# Mutating an antibody Fv against a bacterial antibiotic biosynthesis monooxygenase

Target, a bacterial antibiotic biosynthesis monooxygenase: MVIQYVRYKIEKEDAEKFIAAHRKASEELDNSEVCLGHELTQCEEDPERFILRIEWSSVEDHMNGFRKSVQFRKVFEQIGFFLDAVEEMNHYHLTDIASRRAKGNDIPLSGV

Starting Fv, with heavy and light chains each numbered sequentially: VH: EVQLLESGGDLIQPGGSLRLSCAASGVTLSDYKTSWVRQAPGKGLEWVSIIKTGGRTNYADSVKGRFTISRDNSKNTLYLQMHSLRAEDTAVYYCARYFADTLMDVWGKGTTVTVSS VL: DIVMTQSPSFLSASVGDRVTITCRASQGIGDTLAWYQQKPGKAPKLLIQAIDYLQSGVPSRFSGSGSGTEFTLTISSLQPEDFATYYCQQSFGGRSTFGQGTKVEIK

Backbone model:
């Protein structure tokens, strides 16, 4: 499993369109077996900044599987307009360094 | 049918000024990002400038401070105001509409600027 | 600005040949890479965006690949109408640059 981080700088008047486009793209990501999770976050200090975090089963499954799929074409039709706003786009492997404060050991790790 | 038509190219002396226009039909320019791209005789493509839907602009280093991109929404027209022209600014100037990412899917026919003494 | 370097600058090939054009970026550009075709006297035509996303109406013999700083346009079986100049373009961070072009000529 790898994590893709995509950092965007989105003009203020495009922010609603960007979020709406991502909401539609999220439906297509949910239809992919190799997309294990995703989230879109907005920077507190600078509302023009967003980070998309996508969990892929592997870099190969992303680049040689998903990107050749109908789901990718539909995602691209929604968010491709914003690719010139990308400031960073890379895949990261998890280290064993991770922690979440839990009470009673029942808090699920999913859905941040 | 979407069309872009550039005009305003001319022969001009170094140090001169010129304003290029790009009239659009079949599309509302303010809904899209639009750019100027130039091509010197026998040379490759060079991106010049972009104006985004919100009016924010960016420029290539080679023209920054000398060129200004603008859009008149009431005339559905893109402009490139050029000052302090140099011989290396000699080129065919295209306007192009973006649809997605680097997708310049509609291009004009170009207008020629020649800067010589 | 990010420098885009294409190789080769010129390529001579026969109809039916597999043609490969390479584009190298001076730094990582993510997937903000596009490929254009230009014929003499014509405006450029977009072929591929986002490294490997083929535009509608572009023949399937065209394909793109690559990541990071190295990118490739491939024509699997060259046709007479493919003799043209090809450009890569990056648009990372809201600024753009083109490669210097690769002219594909008939052998």

All structures and changes in binding were predicted by computer, not measured at the bench.

## 1. Light Y53E

Light Y53E scored below the starting design, which remained the parent. In CDR-L2, light Tyr53 had rested against target Phe72, Arg73 and Phe76, and with glutamate the complex could not be modelled reliably. This helical patch probably favored a broad ring over a carboxylate, despite its arginine.

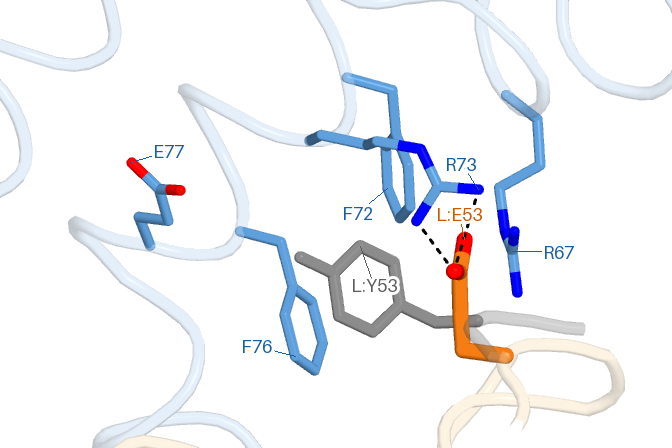
Light Y53E, with the old side chain gray, the new one orange, and target residues including Phe72, Arg73 and Phe76 blue. Here and below, any dashes link polar atoms that lie close in one sampled model; the discussion ignores those that don't recur across predictions.

## 2. Heavy R56S and light G30E/D52K

With heavy R56S and light G30E/D52K, predicted affinity decreased, and the parent was kept. Heavy Arg56 had touched target Glu11 and formed a salt bridge with Glu48, light Asp52 had paired with target Arg67, and light Gly30 had grazed target Met89. No dependable pose emerged. Removing one charge pair and making another repulsive was a plausible cause, although the mutations were not tested separately.

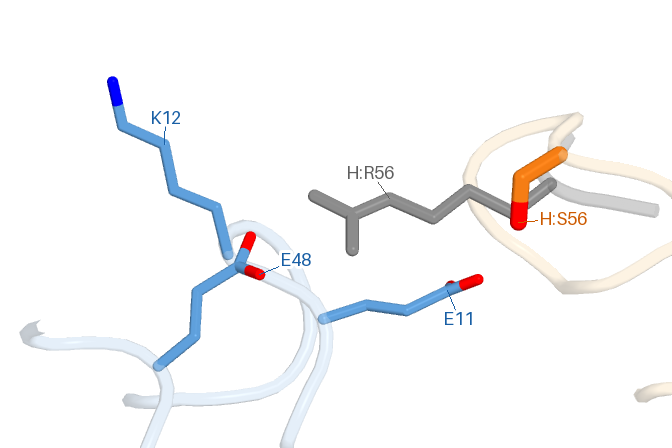
Heavy R56S beside target Glu11, Lys12 and Glu48.

## 3. Light F92L

Light F92L was predicted to bind more tightly and became the parent. The CDR-L3 phenylalanine had lain against target Glu87 and Glu88, whereas leucine contacted Val86 and Glu87. Trading an acidic neighbor for a hydrophobic one probably gave this nonpolar position a better match.

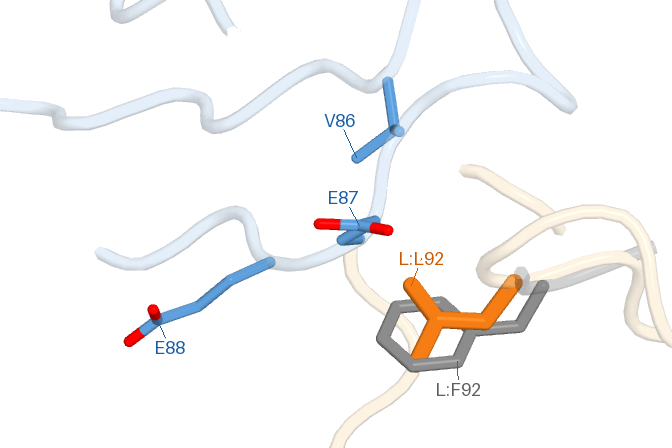
Light F92L with target Val86, Glu87 and Glu88.

## 4. Light T32S

Light T32S was predicted to diminish binding sharply and was dropped. In CDR-L1, light Thr32 had sat against target Leu83, and the serine candidate could not be placed with confidence. Serine keeps the hydroxyl and lacks only a methyl group, which suggested that this small hydrophobic contact, or the shape of the branched side chain, mattered greatly.

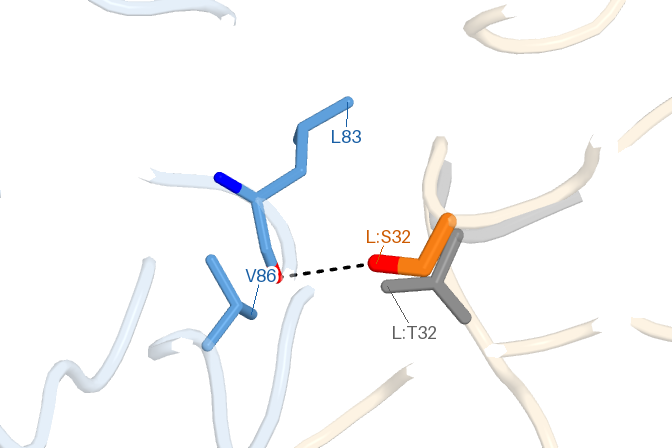
Light T32S near target Leu83 and Val86.

## 5. Light L92Q

Light L92Q scored far below the parent, so leucine stayed. The mutation put a polar amide where leucine had met target Val86 and Glu87, and the binding mode became uncertain. Of the three residues compared here, the aliphatic one fared best, probably because it suited the target valine.

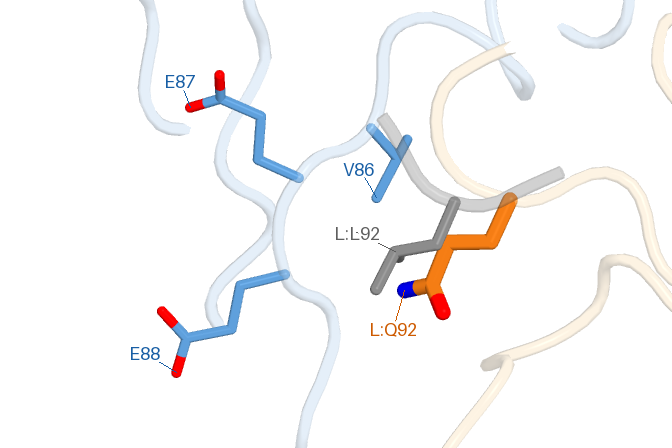
Light L92Q alongside target Val86, Glu87 and Glu88.

## 6. Light G93A

Light G93A was predicted to be harmless but offered no gain, and it was not kept. Alanine preserved the main-chain hydrogen bond between CDR-L3 and target Val86 and added a contact with Glu87. There was apparently room for a methyl group, with little to be earned by filling it.

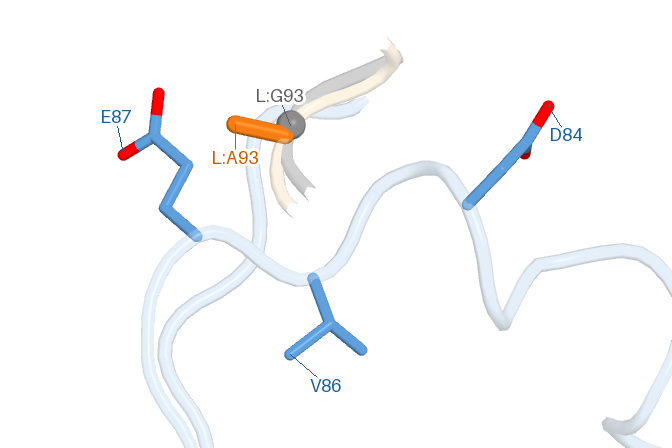
Light G93A with target Asp84, Val86 and Glu87.

## 7. Heavy Y98N and light Y53N/G93E

Heavy Y98N with light Y53N/G93E was predicted to bind much more weakly and was discarded. Heavy Tyr98 had skimmed target Asp84, light Tyr53 had covered target Phe72, Arg73 and Phe76, and light Gly93 had bonded to the backbone of target Val86. The new pose was too uncertain to interpret. Losing two rings and placing an acid near target Glu87 could each have contributed.

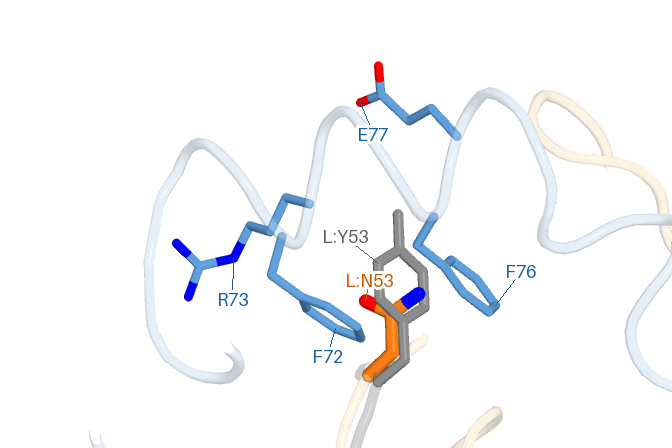
Light Y53N beside target Phe72, Arg73, Phe76 and Glu77.

## 8. Heavy K52G/F99E/M104E

Heavy K52G/F99E/M104E was predicted to boost binding greatly, and all three mutations were carried forward. Heavy Lys52 had leaned on target Glu11, which glycine hardly reached. In CDR-H3, Glu99 gave up phenylalanine's marginal contact with target Phe81, and position 104 had no consistent target contact before or after.

The gains appeared in CDR-H2: the backbones of heavy Thr53 and Gly55 formed hydrogen bonds to target Glu11, and Thr53 met target Phe81. Removing the lysine may have let the loop settle around Glu11, but indirect effects of the two new glutamates could not be excluded.

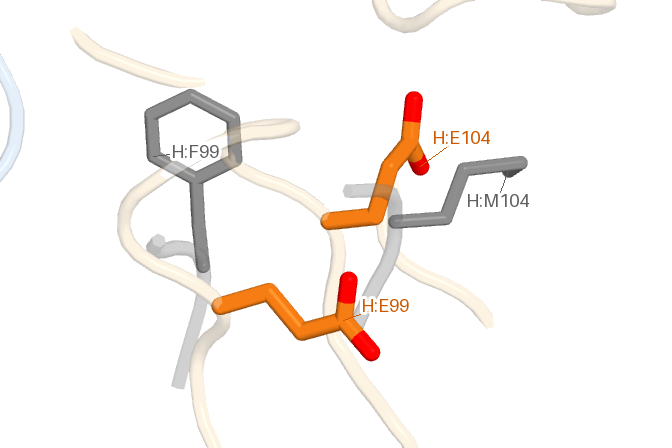
Heavy F99E/M104E, with no target residue close enough to be drawn.

## 9. Heavy G54E/G55P and light G94K

Heavy G54E/G55P plus light G94K scored far below the parent, which was retained. Heavy Glu54 kept its backbone bond to target Glu11 and added bonds to the backbone of Lys12 and Glu13, but its charge approached target Glu48. Heavy Pro55, lacking an amide hydrogen, lost glycine's bond to Glu11. Light Lys94 kept its backbone bond to target Asp84 and gained a salt bridge with Glu11.

Nearby, heavy Arg56 lost its backbone bond to Glu11 as Thr53 gained another bond to it, and heavy Tyr32 replaced Lys33 and Thr53 against target Phe81. Charge repulsion and lost backbone bonds probably outweighed the additions.

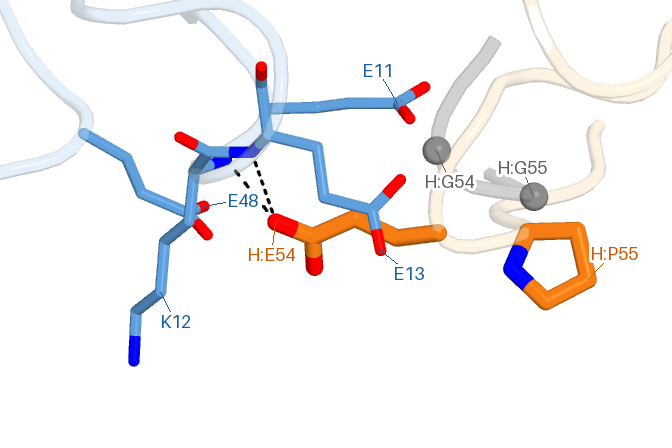
Heavy G54E/G55P with target Glu11, Lys12, Glu13 and Glu48.

## 10. Light G30L/Y53L/L54Y

Light G30L/Y53L/L54Y was predicted to be very harmful and was set aside. Light Leu30 reached target Val86 and Met89, while light Leu53 kept target Phe72 and Phe76 but lost Arg73. Light position 54 only brushed Arg73 with either side chain.

Across the interface, heavy Asp31 gained a backbone bond to target Lys17, but heavy Thr53 and Gly54 lost theirs to target Glu11, and heavy Tyr98 left target Phe81. The light-chain changes may have shifted how the whole Fv sat.

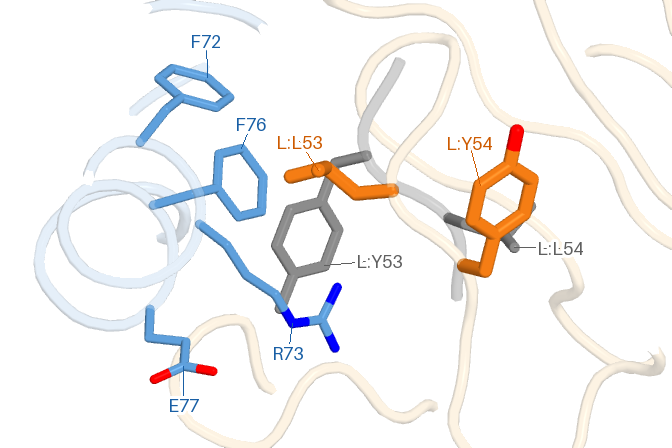
Light Y53L/L54Y near target Phe72, Arg73, Phe76 and Glu77.

## 11. Light G30D

After light G30D, predicted affinity decreased steeply, and glycine was kept. Light Gly30 had made only glancing contact with target Met89, and aspartate left no trustworthy pose. Repulsion from the acidic target strand bearing Glu87 and Glu88 was one possible cause, and a need for glycine's backbone flexibility was another.

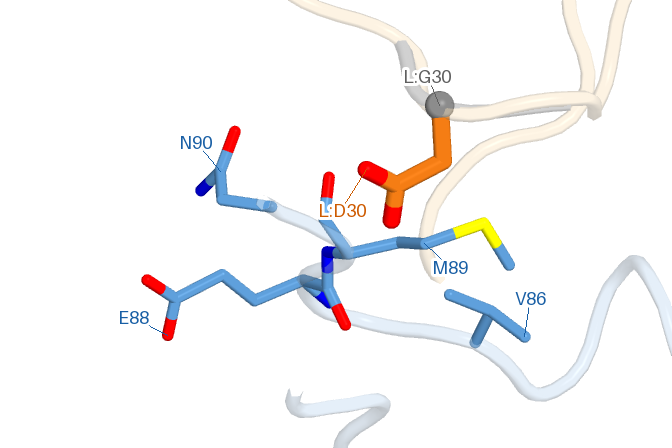
Light G30D with target Val86, Glu88, Met89 and Asn90.

## 12. Heavy T102S

Heavy T102S scored about level with the parent and was not adopted. Neither side chain at this CDR-H3 position engaged the target consistently. The same substitution had been costly at light Thr32, so the value of a methyl group seemed to depend on its surroundings.

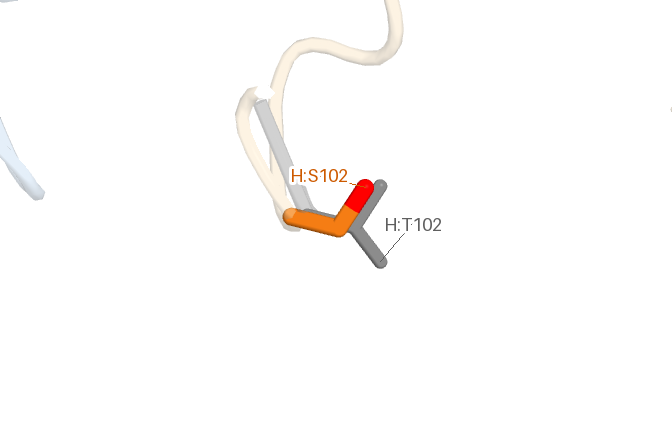
Heavy T102S, with no target residue near enough to show.

## 13. Light S91F

Light S91F left predicted affinity essentially unchanged, and the parent stood. Where serine had just reached target Asp84, phenylalanine lay against both Leu83 and Asp84. Heavy Thr53 and Tyr98 lost their contacts with target Phe81, however, so the local gain may have been cancelled elsewhere.

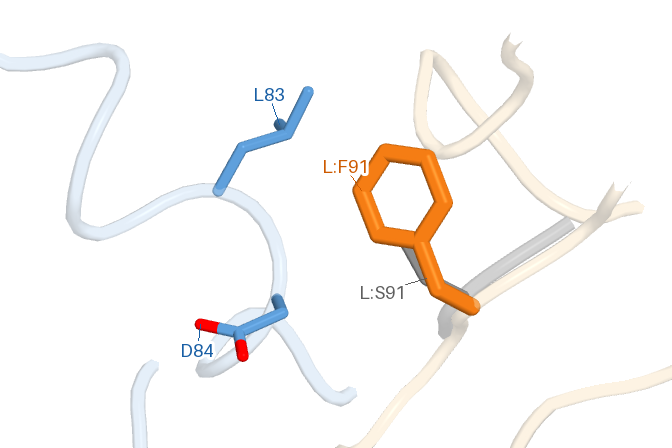
Light S91F beside target Leu83 and Asp84.

## 14. Heavy L29S

With heavy L29S, predicted affinity increased, and this candidate became the parent. Neither residue at this CDR-H1 position made lasting contact with the target. Nearby, heavy Asp31 gained a salt bridge with target Lys17, and farther off heavy Leu103 met target Glu77. Heavy Thr53 lost its hydrogen bond to target Asp14 and its contact with Phe81. The benefit was presumably indirect, perhaps through a repositioning of CDR-H1.

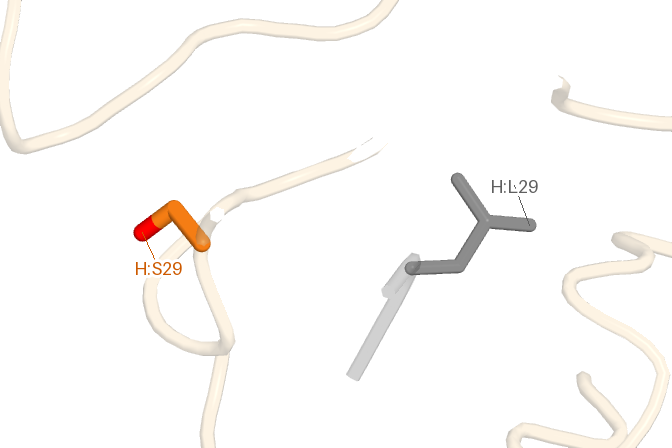
Heavy L29S, with no target residue within drawing distance.

## 15. Heavy Y32Q/G52L and light G30P

Heavy Y32Q/G52L with light G30P was predicted to bind more weakly and was not carried forward. Heavy Gln32 grazed target Phe81 as tyrosine had, and heavy Leu52 made fuller contact with target Glu11 than glycine. Light Pro30 settled against target Val86 and Met89, while light Leu92 lost Val86. That loss, or the replacement of two flexible glycines, might explain the decline.

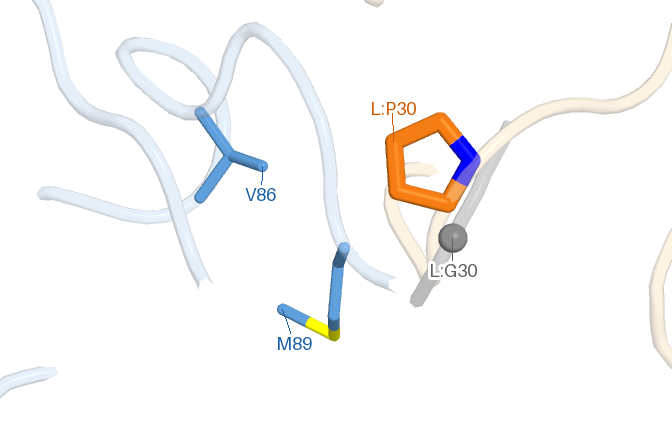
Light G30P with target Val86 and Met89.

## 16. Heavy A100N and light Y53P/G94T

Heavy A100N and light Y53P/G94T together scored far below the parent and were discarded. The Fv adopted a different pose. Heavy Asn100 lost alanine's contact with target Phe81, and light Pro53 lost tyrosine's contacts with target Arg73 and Phe76. Light Thr94 touched target Asp84 without glycine's main-chain bond. With three loops disturbed at once, no single mutation could be blamed.

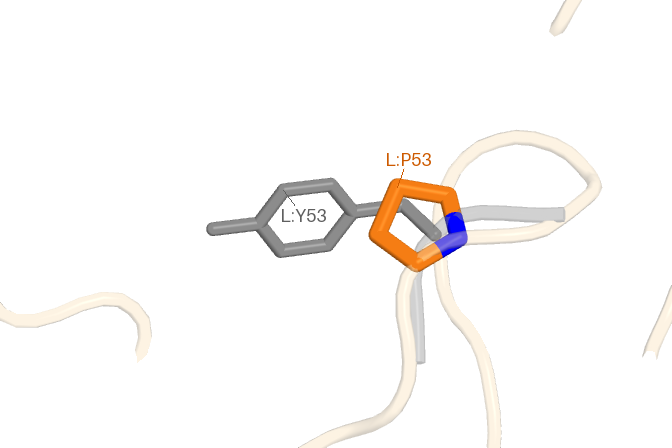
Light Y53P, with no target residue close enough to be drawn.

## 17. Heavy T53S

Heavy T53S was predicted to be neutral, and threonine stayed. Heavy Thr53 had bonded through its backbone to target Glu11 and rested against Asp14. Serine instead hydrogen-bonded to Asp14 and touched target Phe81. The two small hydroxyl residues seemed to offer different but comparable arrangements.

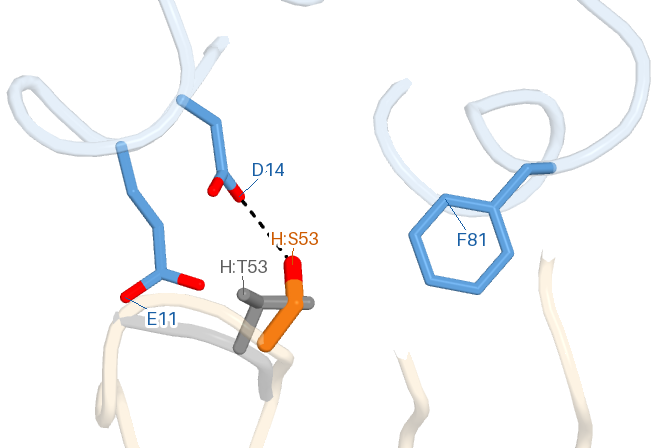
Heavy T53S among target Glu11, Asp14 and Phe81.

## 18. Heavy K33N/T53S and light D31E

Heavy K33N/T53S with light D31E scored about the same as the parent and did not replace it. Heavy Asn33 stayed against target Phe81, though without lysine's bond to its backbone, and exchanged the salt bridge with target Asp84 for a hydrogen bond. Heavy Ser53 behaved as it had alone. Light Glu31 preserved the salt bridge to target Arg67 and the contact with Met89, adding a hydrogen bond to Gln4.

Heavy Gly54 also gained a backbone bond to target Asp14, while light Gly93 lost one to target Asp84. These exchanges appeared to balance.

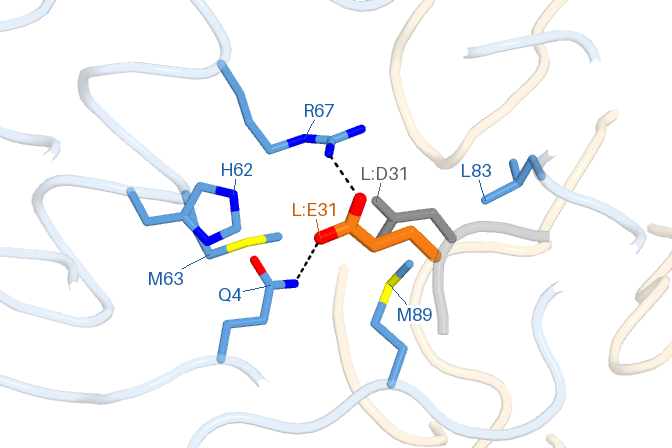
Light D31E with target residues including Gln4, Arg67 and Met89.

## The final design and what the predictions favor

The best design was candidate 14, which carried heavy L29S/K52G/F99E/M104E and light F92L. It scored far above the start, and its interface was confidently predicted.

Final sequence: VH: EVQLLESGGDLIQPGGSLRLSCAASGVTSSDYKTSWVRQAPGKGLEWVSIIGTGGRTNYADSVKGRFTISRDNSKNTLYLQMHSLRAEDTAVYYCARYEADTLEDVWGKGTTVTVSS VL: DIVMTQSPSFLSASVGDRVTITCRASQGIGDTLAWYQQKPGKAPKLLIQAIDYLQSGVPSRFSGSGSGTEFTLTISSLQPEDFATYYCQQSLGGRSTFGQGTKVEIK

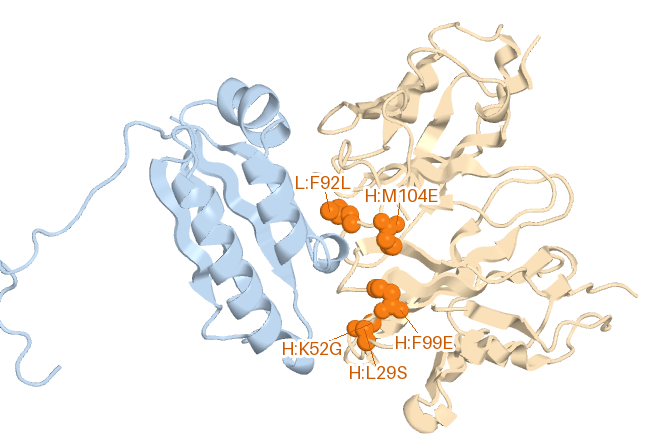
The whole final complex, with the target pale blue, the binder pale orange, and side chains that differ from the start as orange spheres.

On the light chain, the predictions favor well-fitted nonpolar contacts: an aromatic ring at 53 against target Arg73 and Phe76, threonine at 32 against target Leu83, and leucine at 92 against target Val86. Acids at light 31 and 52 pair with target Arg67. Light 93 and 94 bond to the backbone of target Asp84 and Val86, with glycine at both and alanine tolerated at 93.

On the heavy chain, they favor a glycine-rich CDR-H2 that offers its backbone to target Glu11, with threonine or serine at 53. Heavy Asp31, Lys33 and Arg56 complement target Lys17, Asp84 and Glu48, respectively, although asparagine at 33 was tolerated in one combination. Heavy Tyr98, Ala100 and Leu103 supply hydrophobic surface around target Phe81.

The predictions argue against trimming light Thr32, putting a polar amide at light 92, or placing an acid at light 30 or 53. Less certainly, because these changes came in combinations, they disfavor prolines in the contact loops and breaking the charge pairs of heavy Arg56 and light Asp52. Added contacts alone did not ensure tighter predicted binding. The heavy-chain gains came from positions that ended up touching the target little or not at all, apparently by helping other residues engage it.